# Shaping a nanobody against a Flavobacteriaceae receiver domain

Our starting design is a 121-residue nanobody, set against a cyclic-phosphate processing Receiver domain-containing protein from Flavobacteriaceae. All the structures and binding outcomes here come from computation, and none has been measured.

Target sequence: MKKLFLDDVRTIDMIYDKSMESEFDIVRTFDEFVAYINKNGLPNYISFDNDLGLGEDGKIAPDGLAAAKWLVYESGLDLKDLEFYVHSANPVAAEQIKGLLTNYIKHLKATE

Starting design: EVQLVESGGGLVQAGGSLRLSCAASGRLSSSHSTGWFRQAPGKERTFVARIIFFLDVTYYADSVKGRFTISRDNAKNTVYLQMNSLKPEDTAIYYCAAGRPSSNEKYYKYWGQGTQVTVSS

The predicted pose of the binder on its target:
Amino acid sequence: MKKLFLDDVRTIDMIYDKSMESEFDIVRTFDEFVAYINKNGLPNYISFDNDLGLGEDGKIAPDGLAAAKWLVYESGLDLKDLEFYVHSANPVAAEQIKGLLTNYIKHLKATE
Amino acid sequence: EVQLVESGGGLVQAGGSLRLSCAASGRLSSSHSTGWFRQAPGKERTFVARIIFFLDVTYYADSVKGRFTISRDNAKNTVYLQMNSLKPEDTAIYYCAAGRPSSNEKYYKYWGQGTQVTVSS
């Protein structure tokens, strides 16, 4: 199972060691994130950016926090063993994504 | 194992209210979703509402938003669906289900037997 990298512009070697490039698939938008996971299942590792730029309508696109919210609130997936990292430089967004996923996974493990 | 038992269904005039209850045997996980689905005669079963216990997050189908409220009472291990401003098109068998957070019924492993709600015009 490949790792998943959500980022609208960056490549793997900008965040991770170059030797890890083949371990990742890249998705560039919220919609691609959802489609990838619906098709391939939940990756064992996801690296999140938050800011995913503008949509085709010129409005702010759904961001990395929206992707994390989709995983927790709608996906129906078992996230118990998911590992993740937030590679966003935005400290508020990074804390929101980390908080949501960490707290939810912690409770999944506590009830199993 | 969780067993779910619905109650509170009945006949009510349009504009009226009912409160459905879903009592669980066993411990509902705070990280799991409990939801309500409904099935009108001859129709497919559709999502109504869900609550994710740990997060206290609720979701509603567009057709019931603003009229229905899902809530829980942890002491009684019970989830409620308060249905206000009822319309004839709300007539259905209402099912309680427990599973993973989703509007898609396939992620709900445990189901009640259903309770009939009939809204007369």

Numbering runs sequentially along each chain, without an antibody scheme.

The binder surrounds the target's helical Tyr73 with Ile52, Leu55, Val57 and Tyr59 from CDR2 and Pro101 from CDR3. Its Arg50 hydrogen-bonds to that tyrosine's backbone and forms a salt bridge with target Glu74. CDR3 follows the adjoining target loop around Gly76. On another target helix, binder Phe54 meets Tyr104 and His107, while Ser29 of CDR1 reaches target Thr111.

Each candidate edits the binder and is compared with the template, the best design so far.

## 1. Ser30→Asn and Pro101→Asp

A colleague thinks these edits weaken binding. Is that true?

Prediction: Yes, by a wide margin, so the template stays.

Ser30 only grazes target Thr111, but Pro101 rests against target Tyr73 and shares a backbone hydrogen bond with Gly76. The candidate cannot be placed reliably. Exchanging a rigid ring for a charge may unsettle CDR3, though either edit could be responsible.

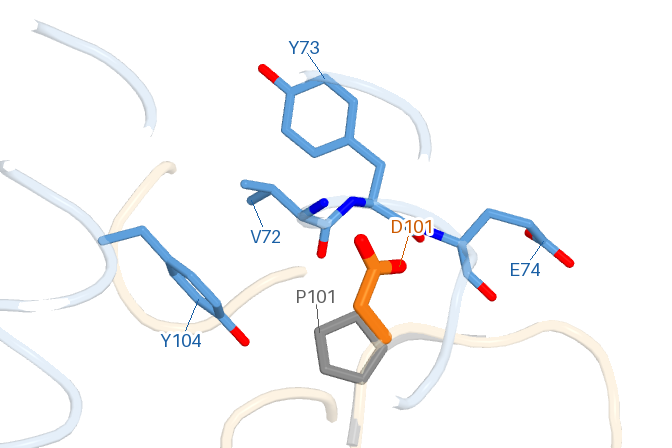
Pro101→Asp, overlaid on the template's pose near target Tyr73 and Glu74, with the old side chain gray, the new one orange and target residues blue. In every panel, a dashed line is a polar contact in that particular model; the text goes by what most predictions agree on, which may be fewer bonds.

## 2. Arg100→Leu and Ser102→Glu

Do these edits improve the fit to the target?

Prediction: No, binding worsens sharply, and both are dropped.

In the template's CDR3, Arg100 lies against target Gly76 and Asp78, and Ser102 hydrogen-bonds to the backbone of target Glu74. No trustworthy pose emerges afterward. Removing a positive charge and adding a negative one plausibly clashes with this acidic patch.

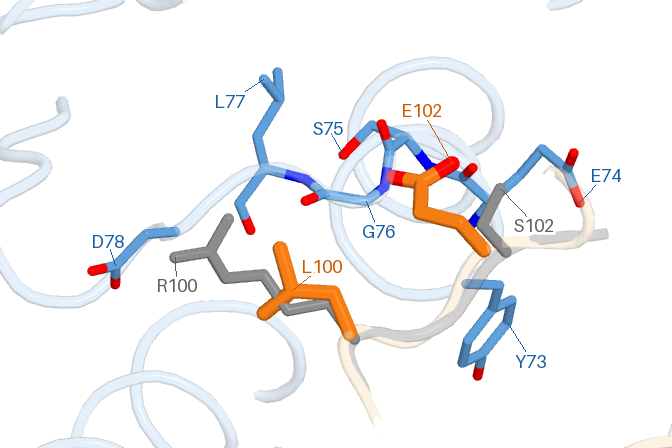
Arg100→Leu and Ser102→Glu, overlaid on the template's pose along target Tyr73 to Asp78.

## 3. Val57→Ala and Tyr107→Asn

Good or bad for binding?

Prediction: Very bad. We keep the template.

Binder Val57 touches target Tyr73, and binder Tyr107 covers target Gly76. Both replacements are smaller, and the binder's position becomes uncertain. Lost packing surface is a likely cause.

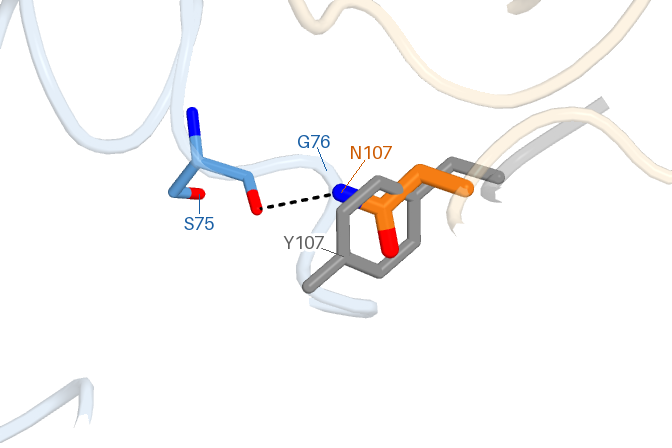
Tyr107→Asn beside target Ser75 and Gly76.

## 4. Ser29→Tyr and Ser31→Phe

Is this pair harmful or helpful?

Prediction: Harmful, apparently, so neither is kept.

In CDR1, Ser29 contacts target Thr111, while Ser31 has no consistent partner. Two aromatic rings may be too bulky here, but without a dependable pose that remains a guess.

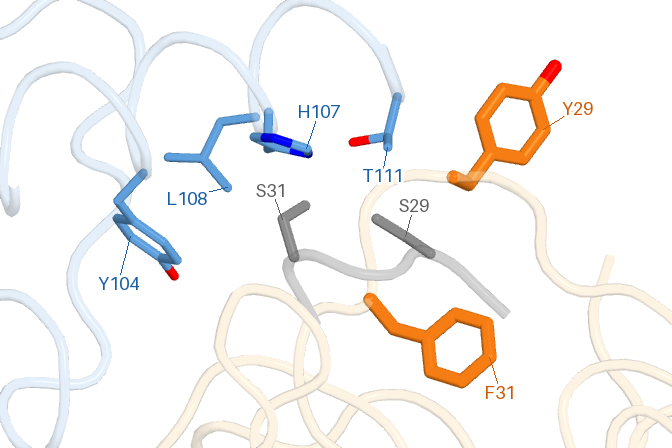
Ser29→Tyr and Ser31→Phe, overlaid on the template's pose near target Tyr104, His107, Leu108 and Thr111.

## 5. Leu55→Asp and Ser103→Asn

May I ask whether these edits are bad news for binding?

Prediction: No, they are good news, and this becomes the template.

Where Leu55 simply leans on target Tyr73, Asp55 makes a hydrogen bond, and a carboxylate is a natural partner for a tyrosine hydroxyl. Position 103 gives up a faint contact with target Glu74. The binder also loses Arg50's salt bridge and Ile52's contact with target Tyr73, so the new bond may outweigh several losses.

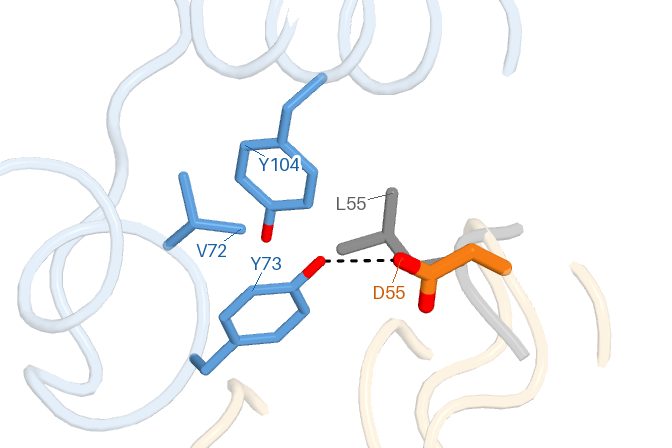
Leu55→Asp beside target Val72, Tyr73 and Tyr104.

## 6. Phe53→Thr and Asn103→Ser

Should these edits go into affinity maturation?

Prediction: Yes, they seem to boost binding, and both carry forward.

Thr53 in CDR2 only brushes target His107, which Phe53 pressed against, and binder His32 now hydrogen-bonds to that histidine. The restored Ser103 bonds to target Glu74 through both backbone and side chain, where Asn103 had no lasting contact. Arg50's salt bridge and Ile52's packing return. The smaller residues may let the loops settle better, though we cannot divide the credit.

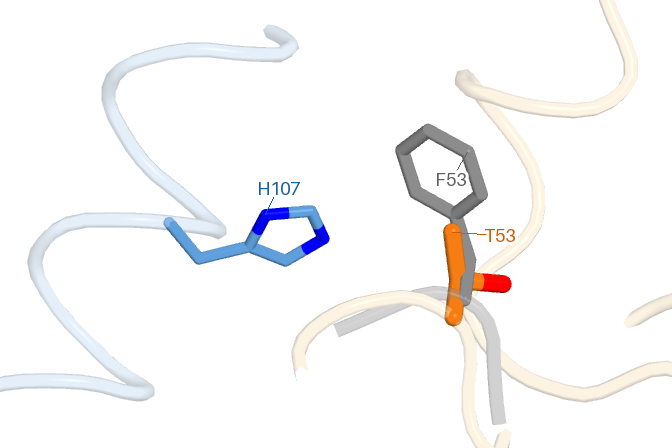
Phe53→Thr beside target His107.

## 7. Ser103→Asp and Tyr107→Val

My colleague expects this pair to bind more poorly than the template. Do you agree?

Prediction: Binding is indeed weaker, and the template stands.

Asp103 loses the serine's bonds to target Glu74, perhaps because like charges repel. Val107 hardly reaches target Gly76, whereas the tyrosine covered both Ser75 and Gly76. Binder Tyr59 gains contact with target Glu74, but Arg50's salt bridge breaks.

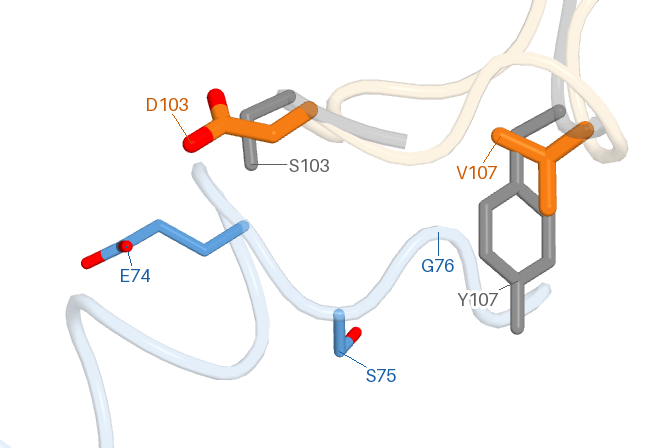
Ser103→Asp and Tyr107→Val near target Glu74, Ser75 and Gly76.

## 8. Asp55→Asn and Ser102→Gly

Does this pair make the interface more complementary?

Prediction: No, binding falls steeply, and we discard it.

Asn55 keeps the hydrogen bond to target Tyr73 but loses the packing. Gly102 has no hydroxyl to offer the backbone of target Glu74, and its flexibility may loosen CDR3. A new bond from binder Tyr107 to the backbone of target Ser75 apparently cannot compensate.

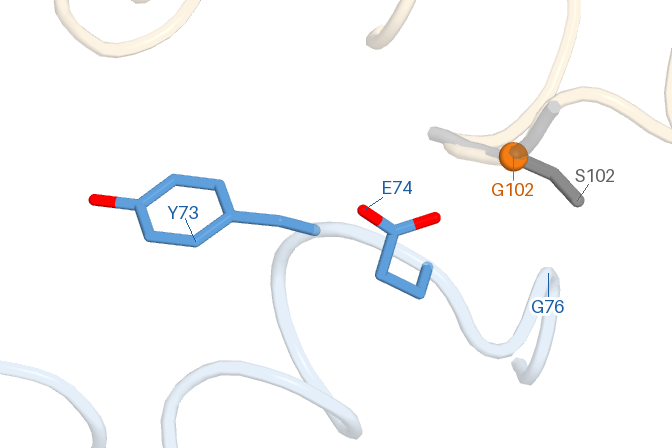
Ser102→Gly near target Tyr73, Glu74 and Gly76.

## 9. Ser102→Pro and Tyr107→Gln

Are these edits good or bad for binding?

Prediction: Decidedly bad. The template is unchanged.

Pro102 cannot donate the serine's hydrogen bond to target Glu74, and Gln107 lets go of target Ser75 and Gly76. The changes spread: binder Arg50 loses its bond to the backbone of target Tyr73, and His32 leaves target His107 and Leu108 for the backbone of Val72. CDR3 may help position the other loops.

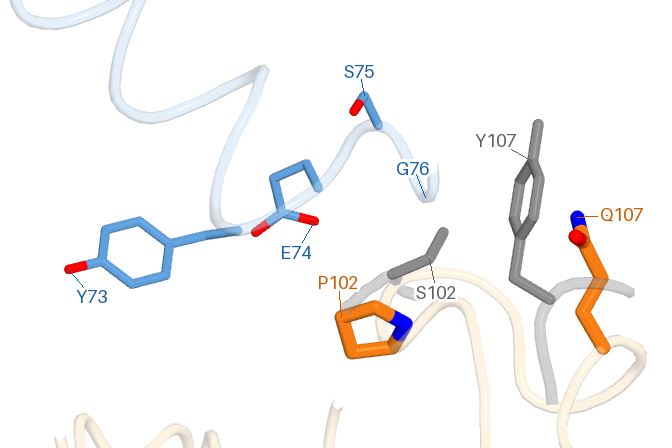
Ser102→Pro and Tyr107→Gln along target Tyr73 to Gly76.

## 10. Tyr59→Ile and Pro101→Ser

Harmful or helpful?

Prediction: Harmful, it seems, so both are set aside.

The contacts do not explain this. Both new residues still touch target Tyr73, and Ser101 keeps the bond to target Gly76 while adding one to Tyr73's backbone. Binder Thr53 even settles against target His107. Perhaps proline's stiffness or tyrosine's broad ring matters more.

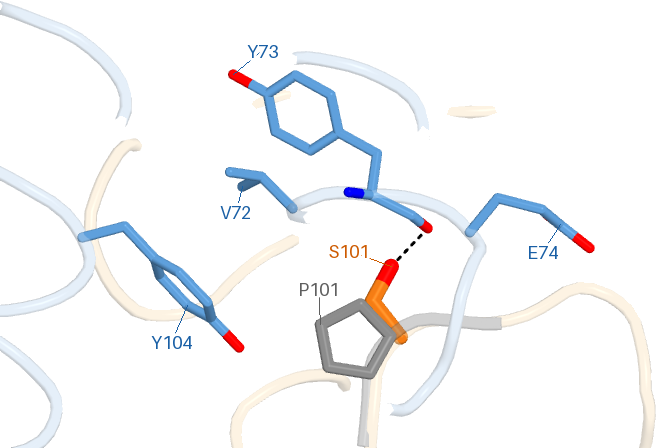
Pro101→Ser near target Val72, Tyr73, Glu74 and Tyr104.

## 11. His32→Tyr and Ser33→Ala

If I may ask, is this pair bad news for the binder?

Prediction: No, binding strengthens, and we have a new template.

His32's hydrogen bond to target His107 and contact with Leu108 disappear, and neither Tyr32 nor Ala33 consistently touches the target. Instead, binder Ser30 now nestles against target His107 and hydrogen-bonds to it, while Ser29 meets target Thr111. The benefit looks indirect, probably a reshaping of CDR1 that presents its serines.

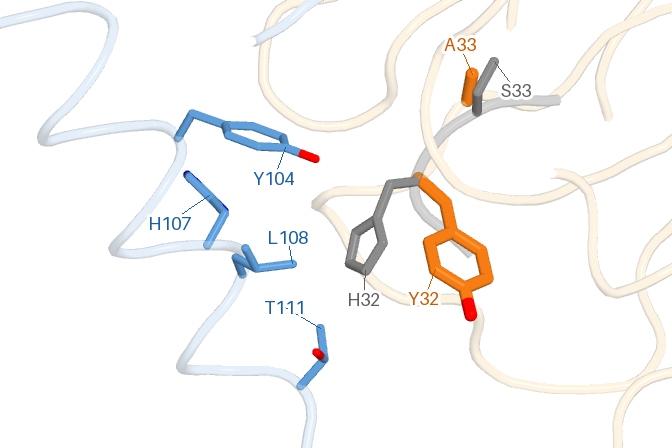
His32→Tyr and Ser33→Ala near target Tyr104, His107, Leu108 and Thr111.

## 12. Ile52→Leu and Tyr107→Val

Do these edits belong in a maturation round?

Prediction: No, they seem to undermine binding and are left out.

Leu52 still contacts target Tyr73, Val107 still contacts target Gly76, and binder Ser29 gains a hydrogen bond to target Thr111. The contacts offer no clear cause, although valine presents much less surface than tyrosine.

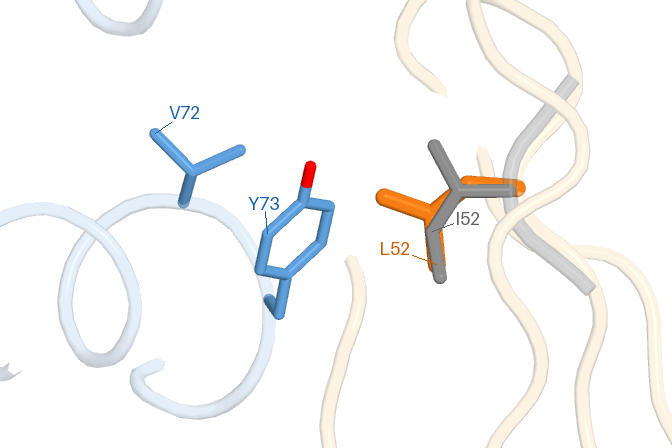
Ile52→Leu beside target Val72 and Tyr73.

## 13. Ser30→Arg and Tyr59→Phe

Is my colleague justified in expecting poorer binding from this pair?

Prediction: Yes, binding declines, and we retain the template.

Arg30 merely skims target His107, losing the serine's hydrogen bond. Phe59 stays against target Tyr73. Binder Ser29, Ser31 and Phe54 lose contact with target Thr111, His107 and Tyr73, respectively, suggesting that the long arginine disturbs CDR1's close fit. The missing hydroxyl at 59 could also contribute.

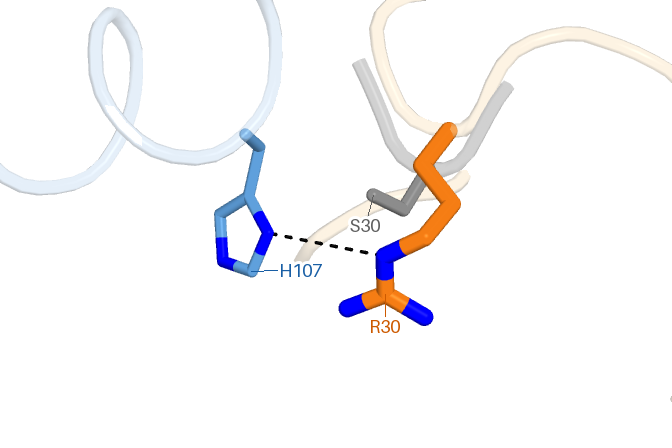
Ser30→Arg beside target His107.

## 14. Phe54→Trp and Ser102→Tyr

Do these edits give a better match to the target surface?

Prediction: No, binding is far weaker. Neither carries forward.

Phe54 sits among target Val72, Tyr73, Asn103, Tyr104 and His107, and Ser102 bonds to the backbone of target Glu74. With larger rings at both sites, no convincing pose is found. Crowding at either could explain it.

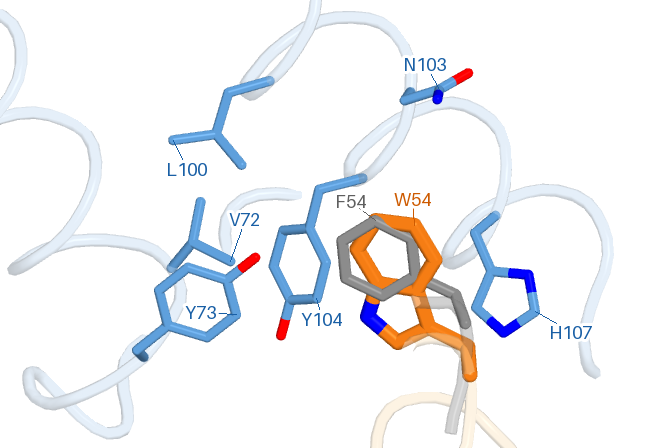
Phe54→Trp among target Val72, Tyr73, Leu100, Asn103, Tyr104 and His107.

## 15. Ser29→Ile and Ile52→Leu

Good for binding, or bad?

Prediction: Bad, and severely so. The template holds.

Leu52 again keeps its contact with target Tyr73, but Ile29 leaves target Thr111. Binder Ser30 loses target His107, and Ser31 loses its backbone bond to target Tyr104. This points toward a displaced CDR1, although Leu52 also appears in the weaker candidate 12.

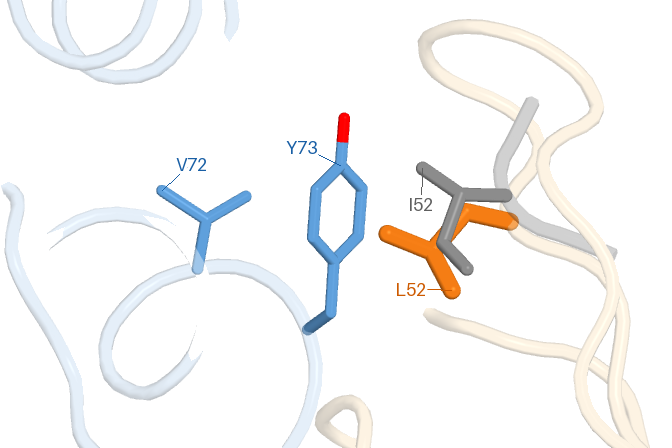
Ile52→Leu next to target Val72 and Tyr73.

## 16. Ser31→Ala and Thr34→Met

Would you call these edits harmful or helpful?

Prediction: Very harmful, apparently, so we pass them over.

Ser31 lies against target Tyr104, His107 and Leu108, with a backbone bond to Tyr104. Ala31 keeps none of this, and position 34 has no regular target contact before or after. Binder Ser29 and Ser30 also detach, while Tyr32 engages target Tyr104, Leu108 and Thr111. CDR1 seems to rearrange unfavorably, and either edit might trigger that.

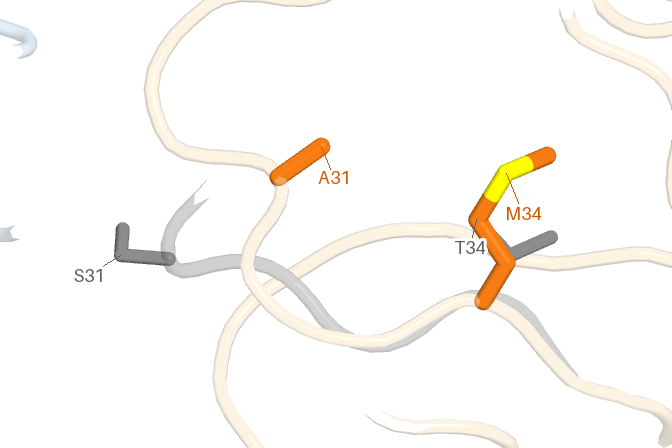
Ser31→Ala and Thr34→Met, with the template overlaid on the new pose and no target residue near enough to draw.

## 17. Pro101→Ser and Ser102→Ile

Might I ask whether these edits spell bad news for binding?

Prediction: Yes, very bad news, and they are not adopted.

The template uses these positions to hold target Tyr73 and the backbones of Glu74 and Gly76. The candidate has no reliable pose. Since Ser101 preserves its contacts in candidate 10, suspicion falls on Ile102, which lacks a hydroxyl, though the two candidates differ elsewhere too.

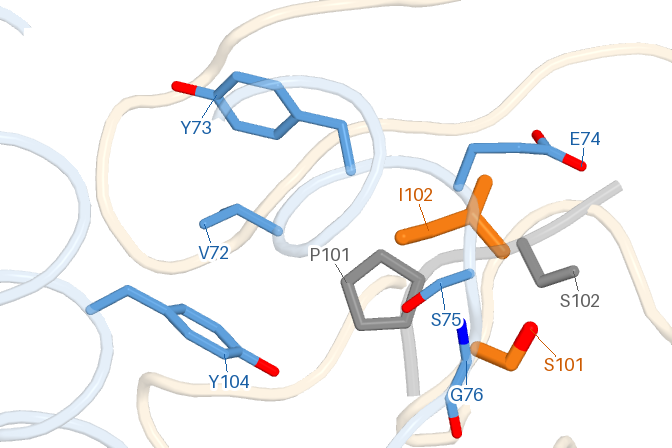
Pro101→Ser and Ser102→Ile, overlaid on the template's pose near target Val72 to Gly76 and Tyr104.

## What this target wants from a binder

The best design is candidate 11, carrying His32→Tyr, Ser33→Ala, Phe53→Thr and Leu55→Asp. Its interface is modelled with confidence, and it is predicted to bind far better than the start.

Final design: EVQLVESGGGLVQAGGSLRLSCAASGRLSSSYATGWFRQAPGKERTFVARIITFDDVTYYADSVKGRFTISRDNAKNTVYLQMNSLKPEDTAIYYCAAGRPSSNEKYYKYWGQGTQVTVSS

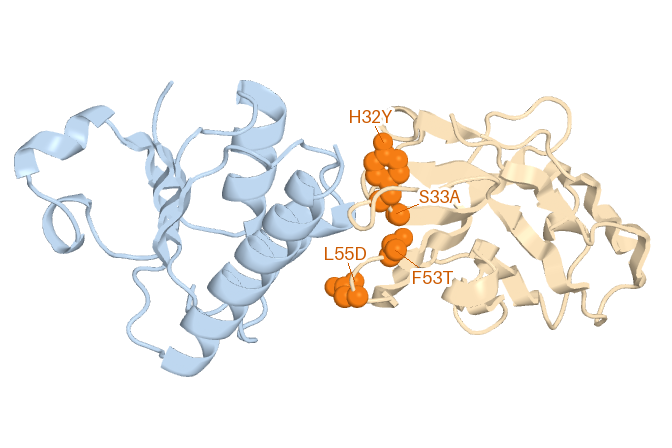
The final complex, with the target pale blue, the binder pale orange and the side chains that differ from the start as orange spheres.

Because edits come in pairs, preferences at single positions are inferences. Around target Tyr73, the predictions favor hydrophobic support from binder Ile52, Val57, Tyr59 and Pro101, with Asp55 as a hydrogen-bond partner. Binder Phe54 bridges the two target helices, and Arg50 pairs with target Glu74.

Along the target's Glu74 to Gly76 stretch, they favor small hydroxyl side chains at binder positions 102 and 103, flanked by Arg100 and the broad ring of Tyr107. Every candidate replacing Ser102 is predicted to bind far worse.

Against target Tyr104, His107, Leu108 and Thr111, they favor serines at binder positions 29 to 31, accompanied by Tyr32, Ala33 and Thr53.

The predictions argue against bulk in that serine run, acidic residues at binder positions 101 to 103, and smaller replacements for binder Tyr107. They also caution against trusting a new hydrogen bond on its own, since several candidates gain one and are still expected to bind more weakly.